The chemical problem at this site is how to grip a strand-and-loop surface where an exposed tryptophan and small aliphatic side chains lie among charged groups and backbone amides. A binder must cover the greasy parts without stranding the polar ones. The target was a bacterial lipoyl-binding domain-containing protein, and the binder a helical miniprotein of 73 residues.

Target: MPDLKLAFTAEELGAEKGLLVKWEKELGDWVRKHEVIAICQTNGRKISLKAPVQGVLQKILVEANAYFDAGTVLGILRTVMGGT

Starting binder: SEARFAAAVERLLENGGPVIKLIDQFESLEDYERAAAKLQKSLSPEDREMLRVIREFARENWEELEARRRARQ

The predicted pose of the binder on its target:
């Protein structure tokens, strides 16, 4: 599958909810593996959404300054390798 | 120029960054795709695959990218 869903599990987040503080990348950015795509916050602690593989940021689904539940898809990254 | 386009693609793949900067210099999708297809022949297999993804994004979003360009004028 060429599209990769960007989300935190509850385990990764360490909580049931997070705050999307800001996006560090914009729609249509080529993102390299391990780059920070967004800064989030949970229980007062910073957590970064990082690209697990390189690709283009295809969609942003949660706006900056919005709360989200663990497992919510925050964005879509279109990848070369089909997202495995 | 072809050399400048090739260098821009290399920098984008190496450093990341906005795809619109690659396509902003072309007035039509046809001109962009012609240049990109020519460049793709000289790329490594890995770089060819990455450029293919970028080309698909540009093709799918060309009208929006043109609208963004016109809004800046």
């Amino acid at each position: 599958m060429p599209d990769l869903k960007l989300a935190f599990t509850a385990e990764e987040l360490g909580a049931e909810k997070g705050l999307l503080v800001k996006w560090e990348k914009e729609l249509g950015d080529w993102v390299r593996k391990h780059e920070v795509i967004a800064i989030c916050q949970t229980n007062g602690r910073k957590i970064s959404l990082k690209a697990p593989v390189q690709g283009v940021l295809q969609k942003i689904l949660v706006e900056a300054n919005a709360y989200f539940d663990a497992g919510t898809v925050l964005g879509i990254l279109r990848t070369v390798m089909g997202g495995t | 120029s072809e050399a400048r386009f090739a260098a821009a693609v290399e920098r984008l793949l190496e450093n990341g960054g906005p795809v619109i900067k690659l396509i902003d210099q072309f007035e039509s999708l046809e001109d962009y795709e012609r240049a990109a297809a020519k460049l793709q022949k000289s790329l490594s297999p890995e770089d060819r695959e990455m450029l293919r993804v970028i080309r698909e994004f540009a093709r799918e979003n060309w009208e929006e990218l043109e609208a963004r360009r016109r809004a800046r004028q």

The structures were modeled rather than measured, so read every effect on binding as a prediction.

At the outset, binder helix 1 lay against target Trp30 and Arg32, the following stretch made backbone hydrogen bonds with target Gly28 and Trp30, and helix 4 reached across to target Val56, Gln58, Arg78 and Val80. Each step edited the incumbent, the best design so far. Residues belong to the binder unless marked as the target's.

## Step 1

The edits were Asp47→Lys + Glu66→Met, at helix 4 positions with no lasting target contact. The predicted outcome was an improvement, and both were carried forward. Neither new side chain engaged the target, so the contacts offer no explanation.

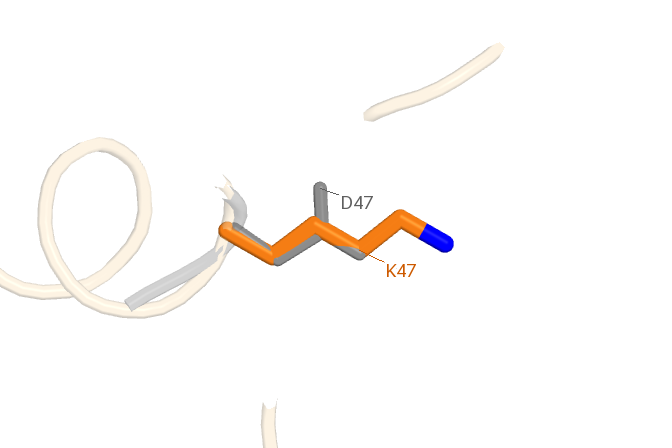
Asp47→Lys, with no target residue near enough to draw; close-ups show old side chains in gray, new ones in orange and target residues in blue. Dashes in these pictures mark polar contacts in a single prediction; the text goes by what most predictions agree on, which may be fewer bonds.

## Step 2

Next came Val19→Ser + Arg52→Gln. Val19, in helix 2, rested on target Gly28 and shared a backbone hydrogen bond with it; Arg52, in helix 4, had no regular partner. Predicted binding improved, and this became the incumbent. Ser19 kept that bond and added a side-chain bond to the same glycine's backbone, while Val53 reached target Val56. Gln52 stayed free. A small hydroxyl plausibly suits exposed backbone, though the edits were not separated.

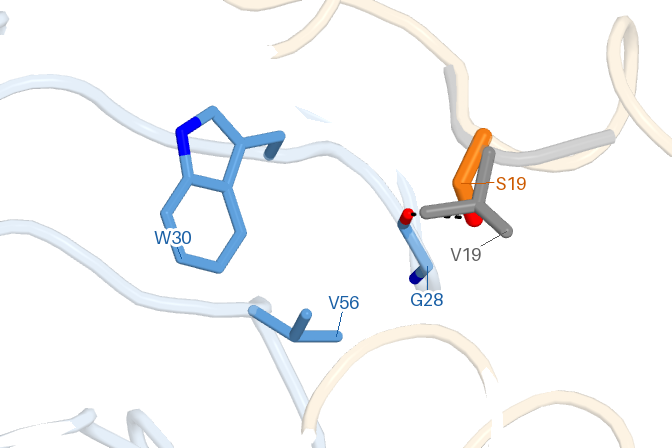
Val19→Ser with target Gly28, Trp30 and Val56.

## Step 3

In Glu14→Asp + Met50→Glu, the helix 1 glutamate had grazed target Arg32, and the helix 4 methionine had lain against target Trp30 and Val80. In a word, the prediction was neutral, and the incumbent stayed. Asp14 remained marginal. Glu50 still met the tryptophan but exchanged the valine for a hydrogen bond to target Gln54, perhaps an even trade.

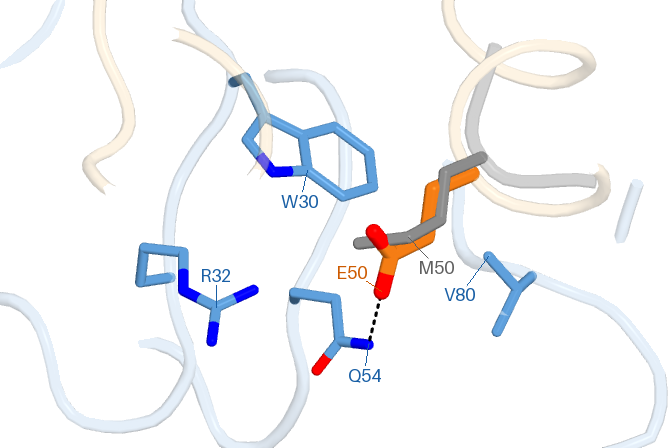
Met50→Glu with target Trp30, Gln54 and Val80.

## Step 4

Pro18→Ser + Met50→Glu paired that methionine replacement with a loop edit, where the proline had brushed target Asp29. The computed outcome was essentially no change, and neither was kept. Ser18 only skimmed the surface, and Glu50 made the same trade as before. Position 50 apparently tolerated a polar tip, provided the side chain still lay along the tryptophan.

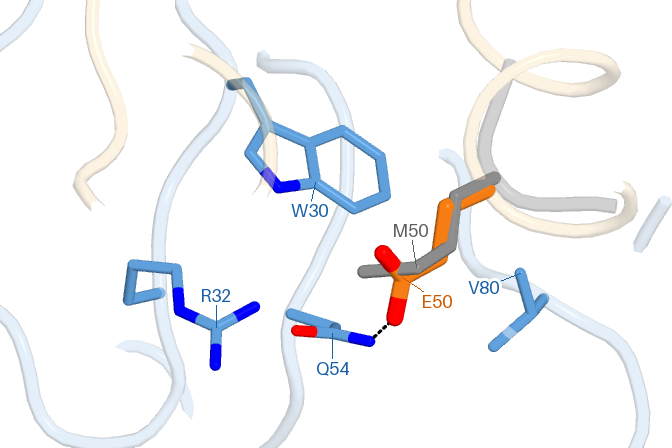
Met50→Glu beside target Trp30, Arg32, Gln54 and Val80.

## Step 5

This step made Leu12→Ile + Leu29→Tyr + Met50→Lys. Leu12, in helix 1, shared target Trp30 with Met50; Leu29, in helix 3, lay outside the interface. Modeled binding deteriorated, and the edits were dropped. Ile12 and Lys50 still touched the tryptophan, and Lys50 bonded to target Gln54. However, Ser19 lost its backbone pairing with target Gly28, and Arg68 its bond to target Leu27. The binder may have shifted, though no single edit can be blamed.

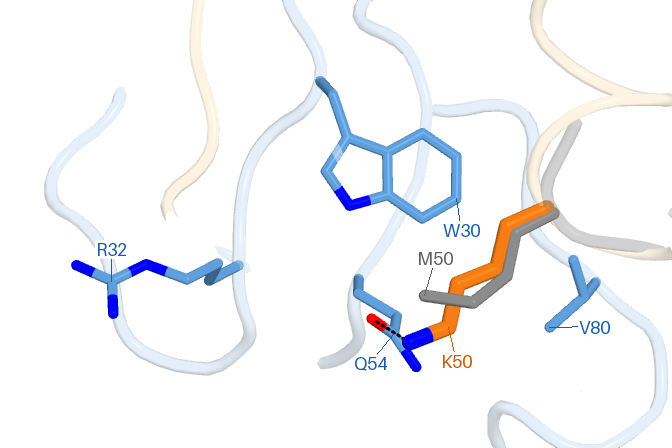
Met50→Lys with target Trp30, Gln54 and Val80.

## Step 6

The edits were Leu12→Gln + Glu49→Asp + Phe57→Tyr. Leu12 contacted target Trp30; in helix 4, Glu49 grazed target Val80 and Phe57 covered target Leu27, Gly28, Val56 and Gln58. The prediction, in short, was much worse, and the incumbent stood. Gln12 left the tryptophan, Tyr57 lost the leucine, and Asp49 stayed peripheral. Gly17 and Ser19 lost their hydrogen bonds to the target backbone, suggesting that the neighboring hydrophobic contacts had helped hold them in register.

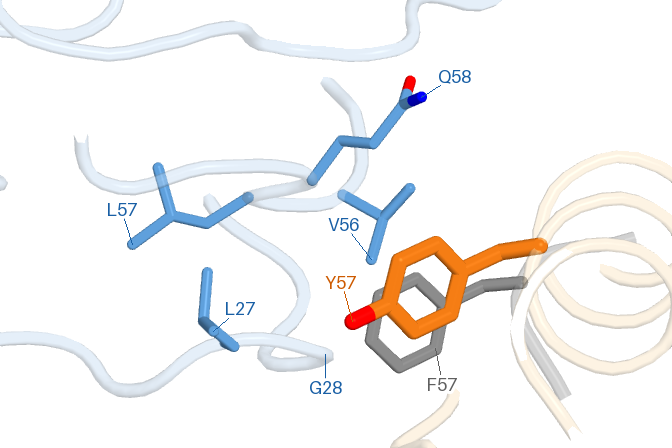
Phe57→Tyr with target Leu27, Gly28, Val56 and Gln58.

## Step 7

Glu14→Asp + Ser19→Val + Glu30→Ala altered a glancing contact with target Arg32, the hydroxyl bonded to target Gly28, and an unengaged helix 3 position. The predicted result was a decline, so none was retained. Asp14 made a backbone hydrogen bond with the arginine, but Val19 could not supply the side-chain bond, and Val53 left target Val56. This mirrored step 2, strengthening the inference that the serine mattered.

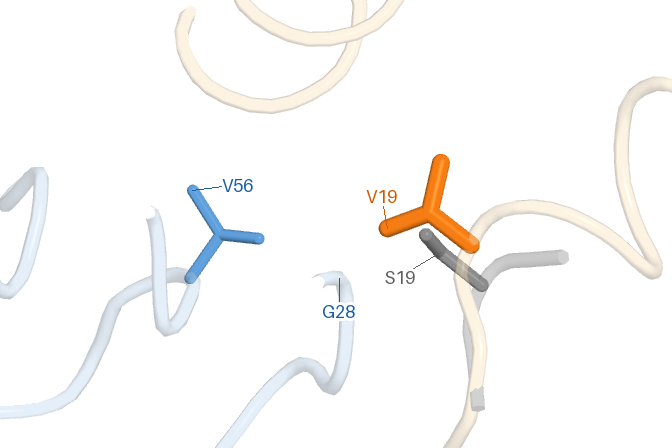
Ser19→Val with target Gly28 and Val56.

## Step 8

Val53→Ser + Phe57→Ser changed successive turns of helix 4. The valine had nestled among target Trp30, Val56, Arg78 and Val80, beside the phenylalanine's patch. Predicted binding deteriorated sharply, and both were discarded. Ser53 made only faint contacts; Ser57 kept target Val56 and bonded to target Gln58 but lost the rest. New polar bonds evidently could not repay the lost nonpolar surface.

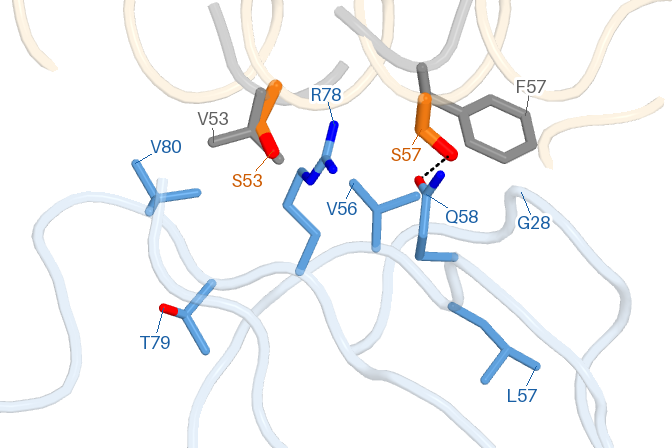
Val53→Ser + Phe57→Ser with target Gly28, Val56, Gln58, Arg78 and Val80.

## Step 9

Then came Pro18→Arg + Val53→Met + Glu56→Arg. Pro18 brushed target Asp29, Val53 sat mid-interface, and Glu56, in helix 4, formed a salt bridge with target Arg78. The computed verdict was far worse, leaving the incumbent unchanged. Arg18 paired with target Glu26, Met53 spread onto target Met1 and Thr79, and Arg56 approached the like-charged target Arg78. Ser19 lost its backbone pairing and Glu60 its bond to target Gln58, so added bulk may have displaced the binder.

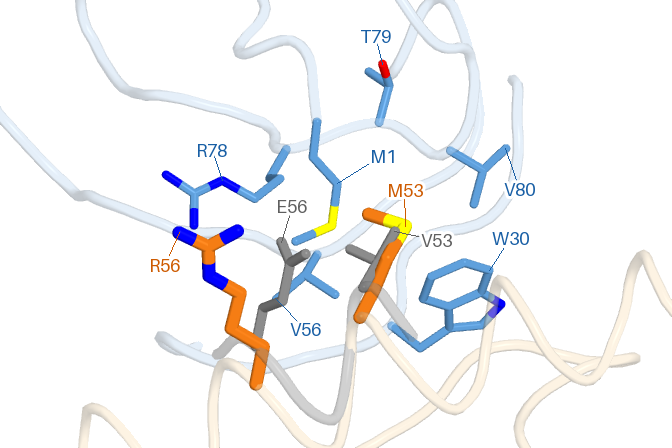
Val53→Met + Glu56→Arg with target Met1, Trp30, Val56 and Arg78.

## Step 10

Phe57→Trp + Asn61→Arg enlarged the ring over target Gly28 and a helix 4 residue that just reached target Gln58. The modeled outcome was a decline, and neither was kept. Arg61 remained marginal, while both Trp57 and Glu60 lost contact with that glutamine. The indole probably fitted less well than phenylalanine.

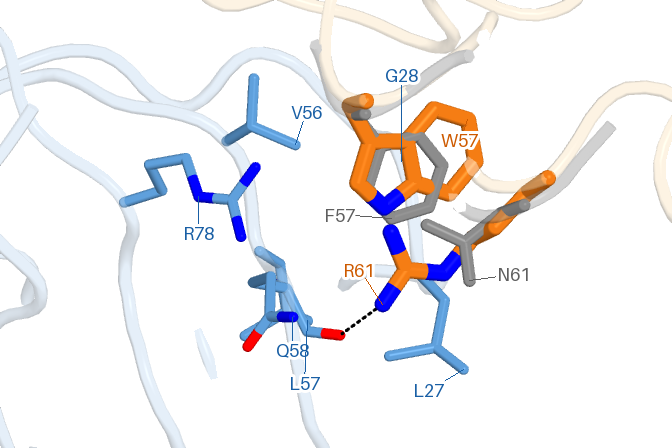
Phe57→Trp + Asn61→Arg with target Leu27, Gly28, Val56 and Gln58.

## Step 11

The edits were Gly16→Asn + Glu60→Asp. The loop glycine passed close to target Trp30 and Arg32; the helix 4 glutamate bonded to target Gln58 and Arg78. Predicted binding deteriorated greatly, and the pair was dropped. No reliable arrangement emerged, so new contacts could not be read. Aspartate may have been too short, or the loop may have needed glycine's flexibility.

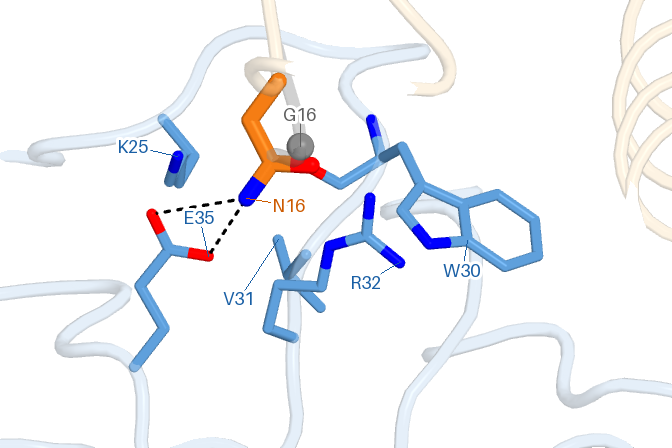
Gly16→Asn with target Trp30, Arg32 and Glu35.

## Step 12

Glu49→Ile + Ile54→Gly replaced helix 4 residues that respectively grazed target Val80 and leaned on target Trp30. Put briefly, the prediction was much worse, and the incumbent remained. The binder's placement was too uncertain to interpret. Glycine would both remove packing and weaken the helix, making it the likelier, though unproven, cause.

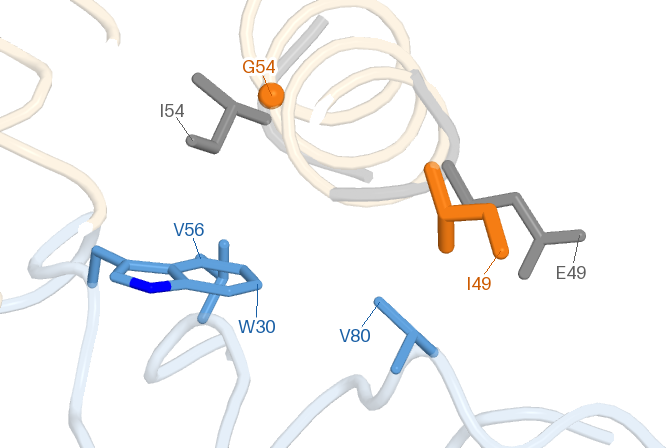
Glu49→Ile + Ile54→Gly with target Trp30, Val56 and Val80.

## Step 13

Met50→Gln + Glu56→Arg + Glu64→Met all fell in helix 4. Met50 touched target Trp30 and Val80, Glu56 paired with target Arg78, and Glu64 had no consistent partner. The predicted outcome was an improvement, giving a new incumbent. Gln50 retained the tryptophan, Leu13 gained a backbone hydrogen bond with it, and Met64 stayed free. Arg56 lay against target Met1, still near target Arg78. The contacts do not clearly explain the gain, but the salt bridge was apparently dispensable, and Arg56 alone was unlikely to account for step 9.

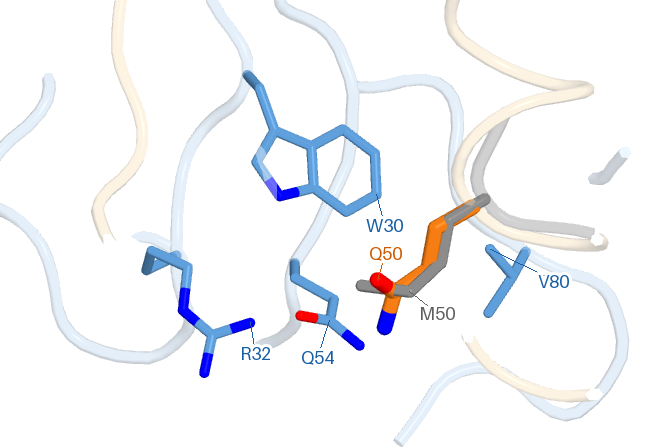
Met50→Gln with target Trp30, Gln54 and Val80.

## Step 14

In Glu49→Ala + Arg68→Tyr, the glutamate had skimmed target Val80 and Met81, while the arginine, late in helix 4, bonded to target Glu26 and the backbone of target Leu27. Computed binding remained comparable, and the incumbent stayed. Ala49 remained peripheral and Tyr68 disengaged, suggesting that these exposed polar links contributed little.

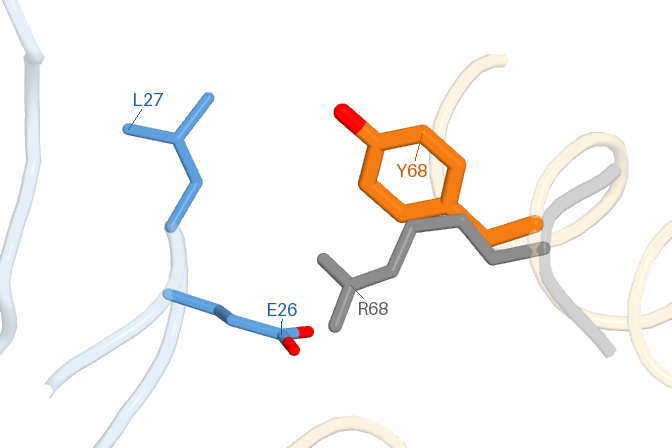
Arg68→Tyr with target Glu26 and Leu27.

## Step 15

Leu13→Glu + Glu14→Met changed the end of helix 1. Leu13 lay against target Trp30 and made backbone hydrogen bonds with it and target Arg32; Glu14 also bonded to that arginine. In a word, the prediction was worse, and both were dropped. Neither replacement held the target, Leu12 and Gly17 lost the tryptophan, and Ser19 lost its side-chain bond. A carboxylate probably made a poor neighbor for the indole face.

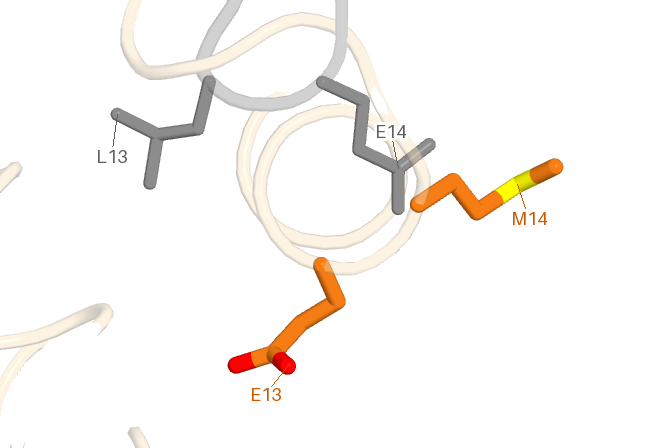
Leu13→Glu + Glu14→Met, with no target residue near enough to draw.

## Step 16

The edits were Leu12→Lys + Leu13→Lys + Gly16→Glu. Both leucines flanked target Trp30, and the glycine lightly contacted it and target Arg32 and Glu35. The modeled result was a decline, and the incumbent stood. Both lysines disengaged, Glu16 made only glancing contact, and Glu14, Gly17 and Ser19 lost hydrogen bonds. As in steps 6 and 15, losing leucine seemed to loosen this whole edge.

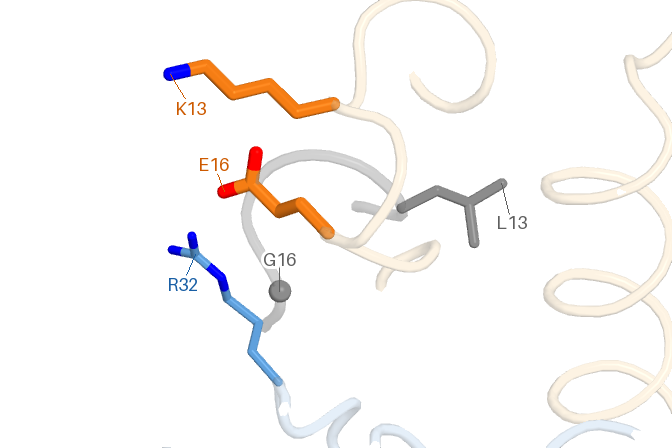
Leu13→Lys + Gly16→Glu with target Arg32.

## What the target wants

The best design came from step 13 and carried Val19→Ser + Asp47→Lys + Met50→Gln + Arg52→Gln + Glu56→Arg + Glu64→Met + Glu66→Met. It was predicted to bind far better than the start, with a confidently modeled interface.

Final binder: SEARFAAAVERLLENGGPSIKLIDQFESLEDYERAAAKLQKSLSPEKREQLQVIRRFARENWEMLMARRRARQ

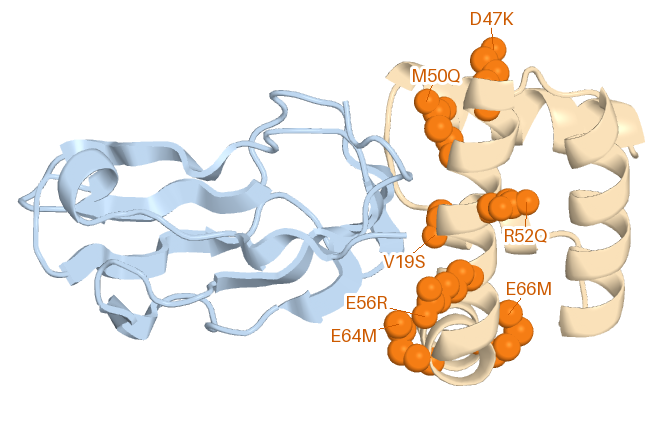
The final complex, with the target pale blue, the binder pale orange and side chains differing from the start as orange spheres.

The predictions favor surrounding target Trp30 with aliphatic side chains: Leu12, Leu13, Val53 and Ile54. Position 50 can be polar if it still lies along the ring. They favor medium-sized valine at 53 and plain phenylalanine at 57, over target Gly28 and Val56. The polar edge suits Gly17 pairing with the backbone of target Trp30, a small hydroxyl at 19 for target Gly28, and a full-length glutamate at 60 for target Gln58 and Arg78. The salt bridges from positions 56 and 68 appeared optional.

Because edits came in groups, the cautions are inferences: avoid polar or charged replacements at 12 and 13, resizing 53 or 57, stripping the side chain from 54, and adding one at 16.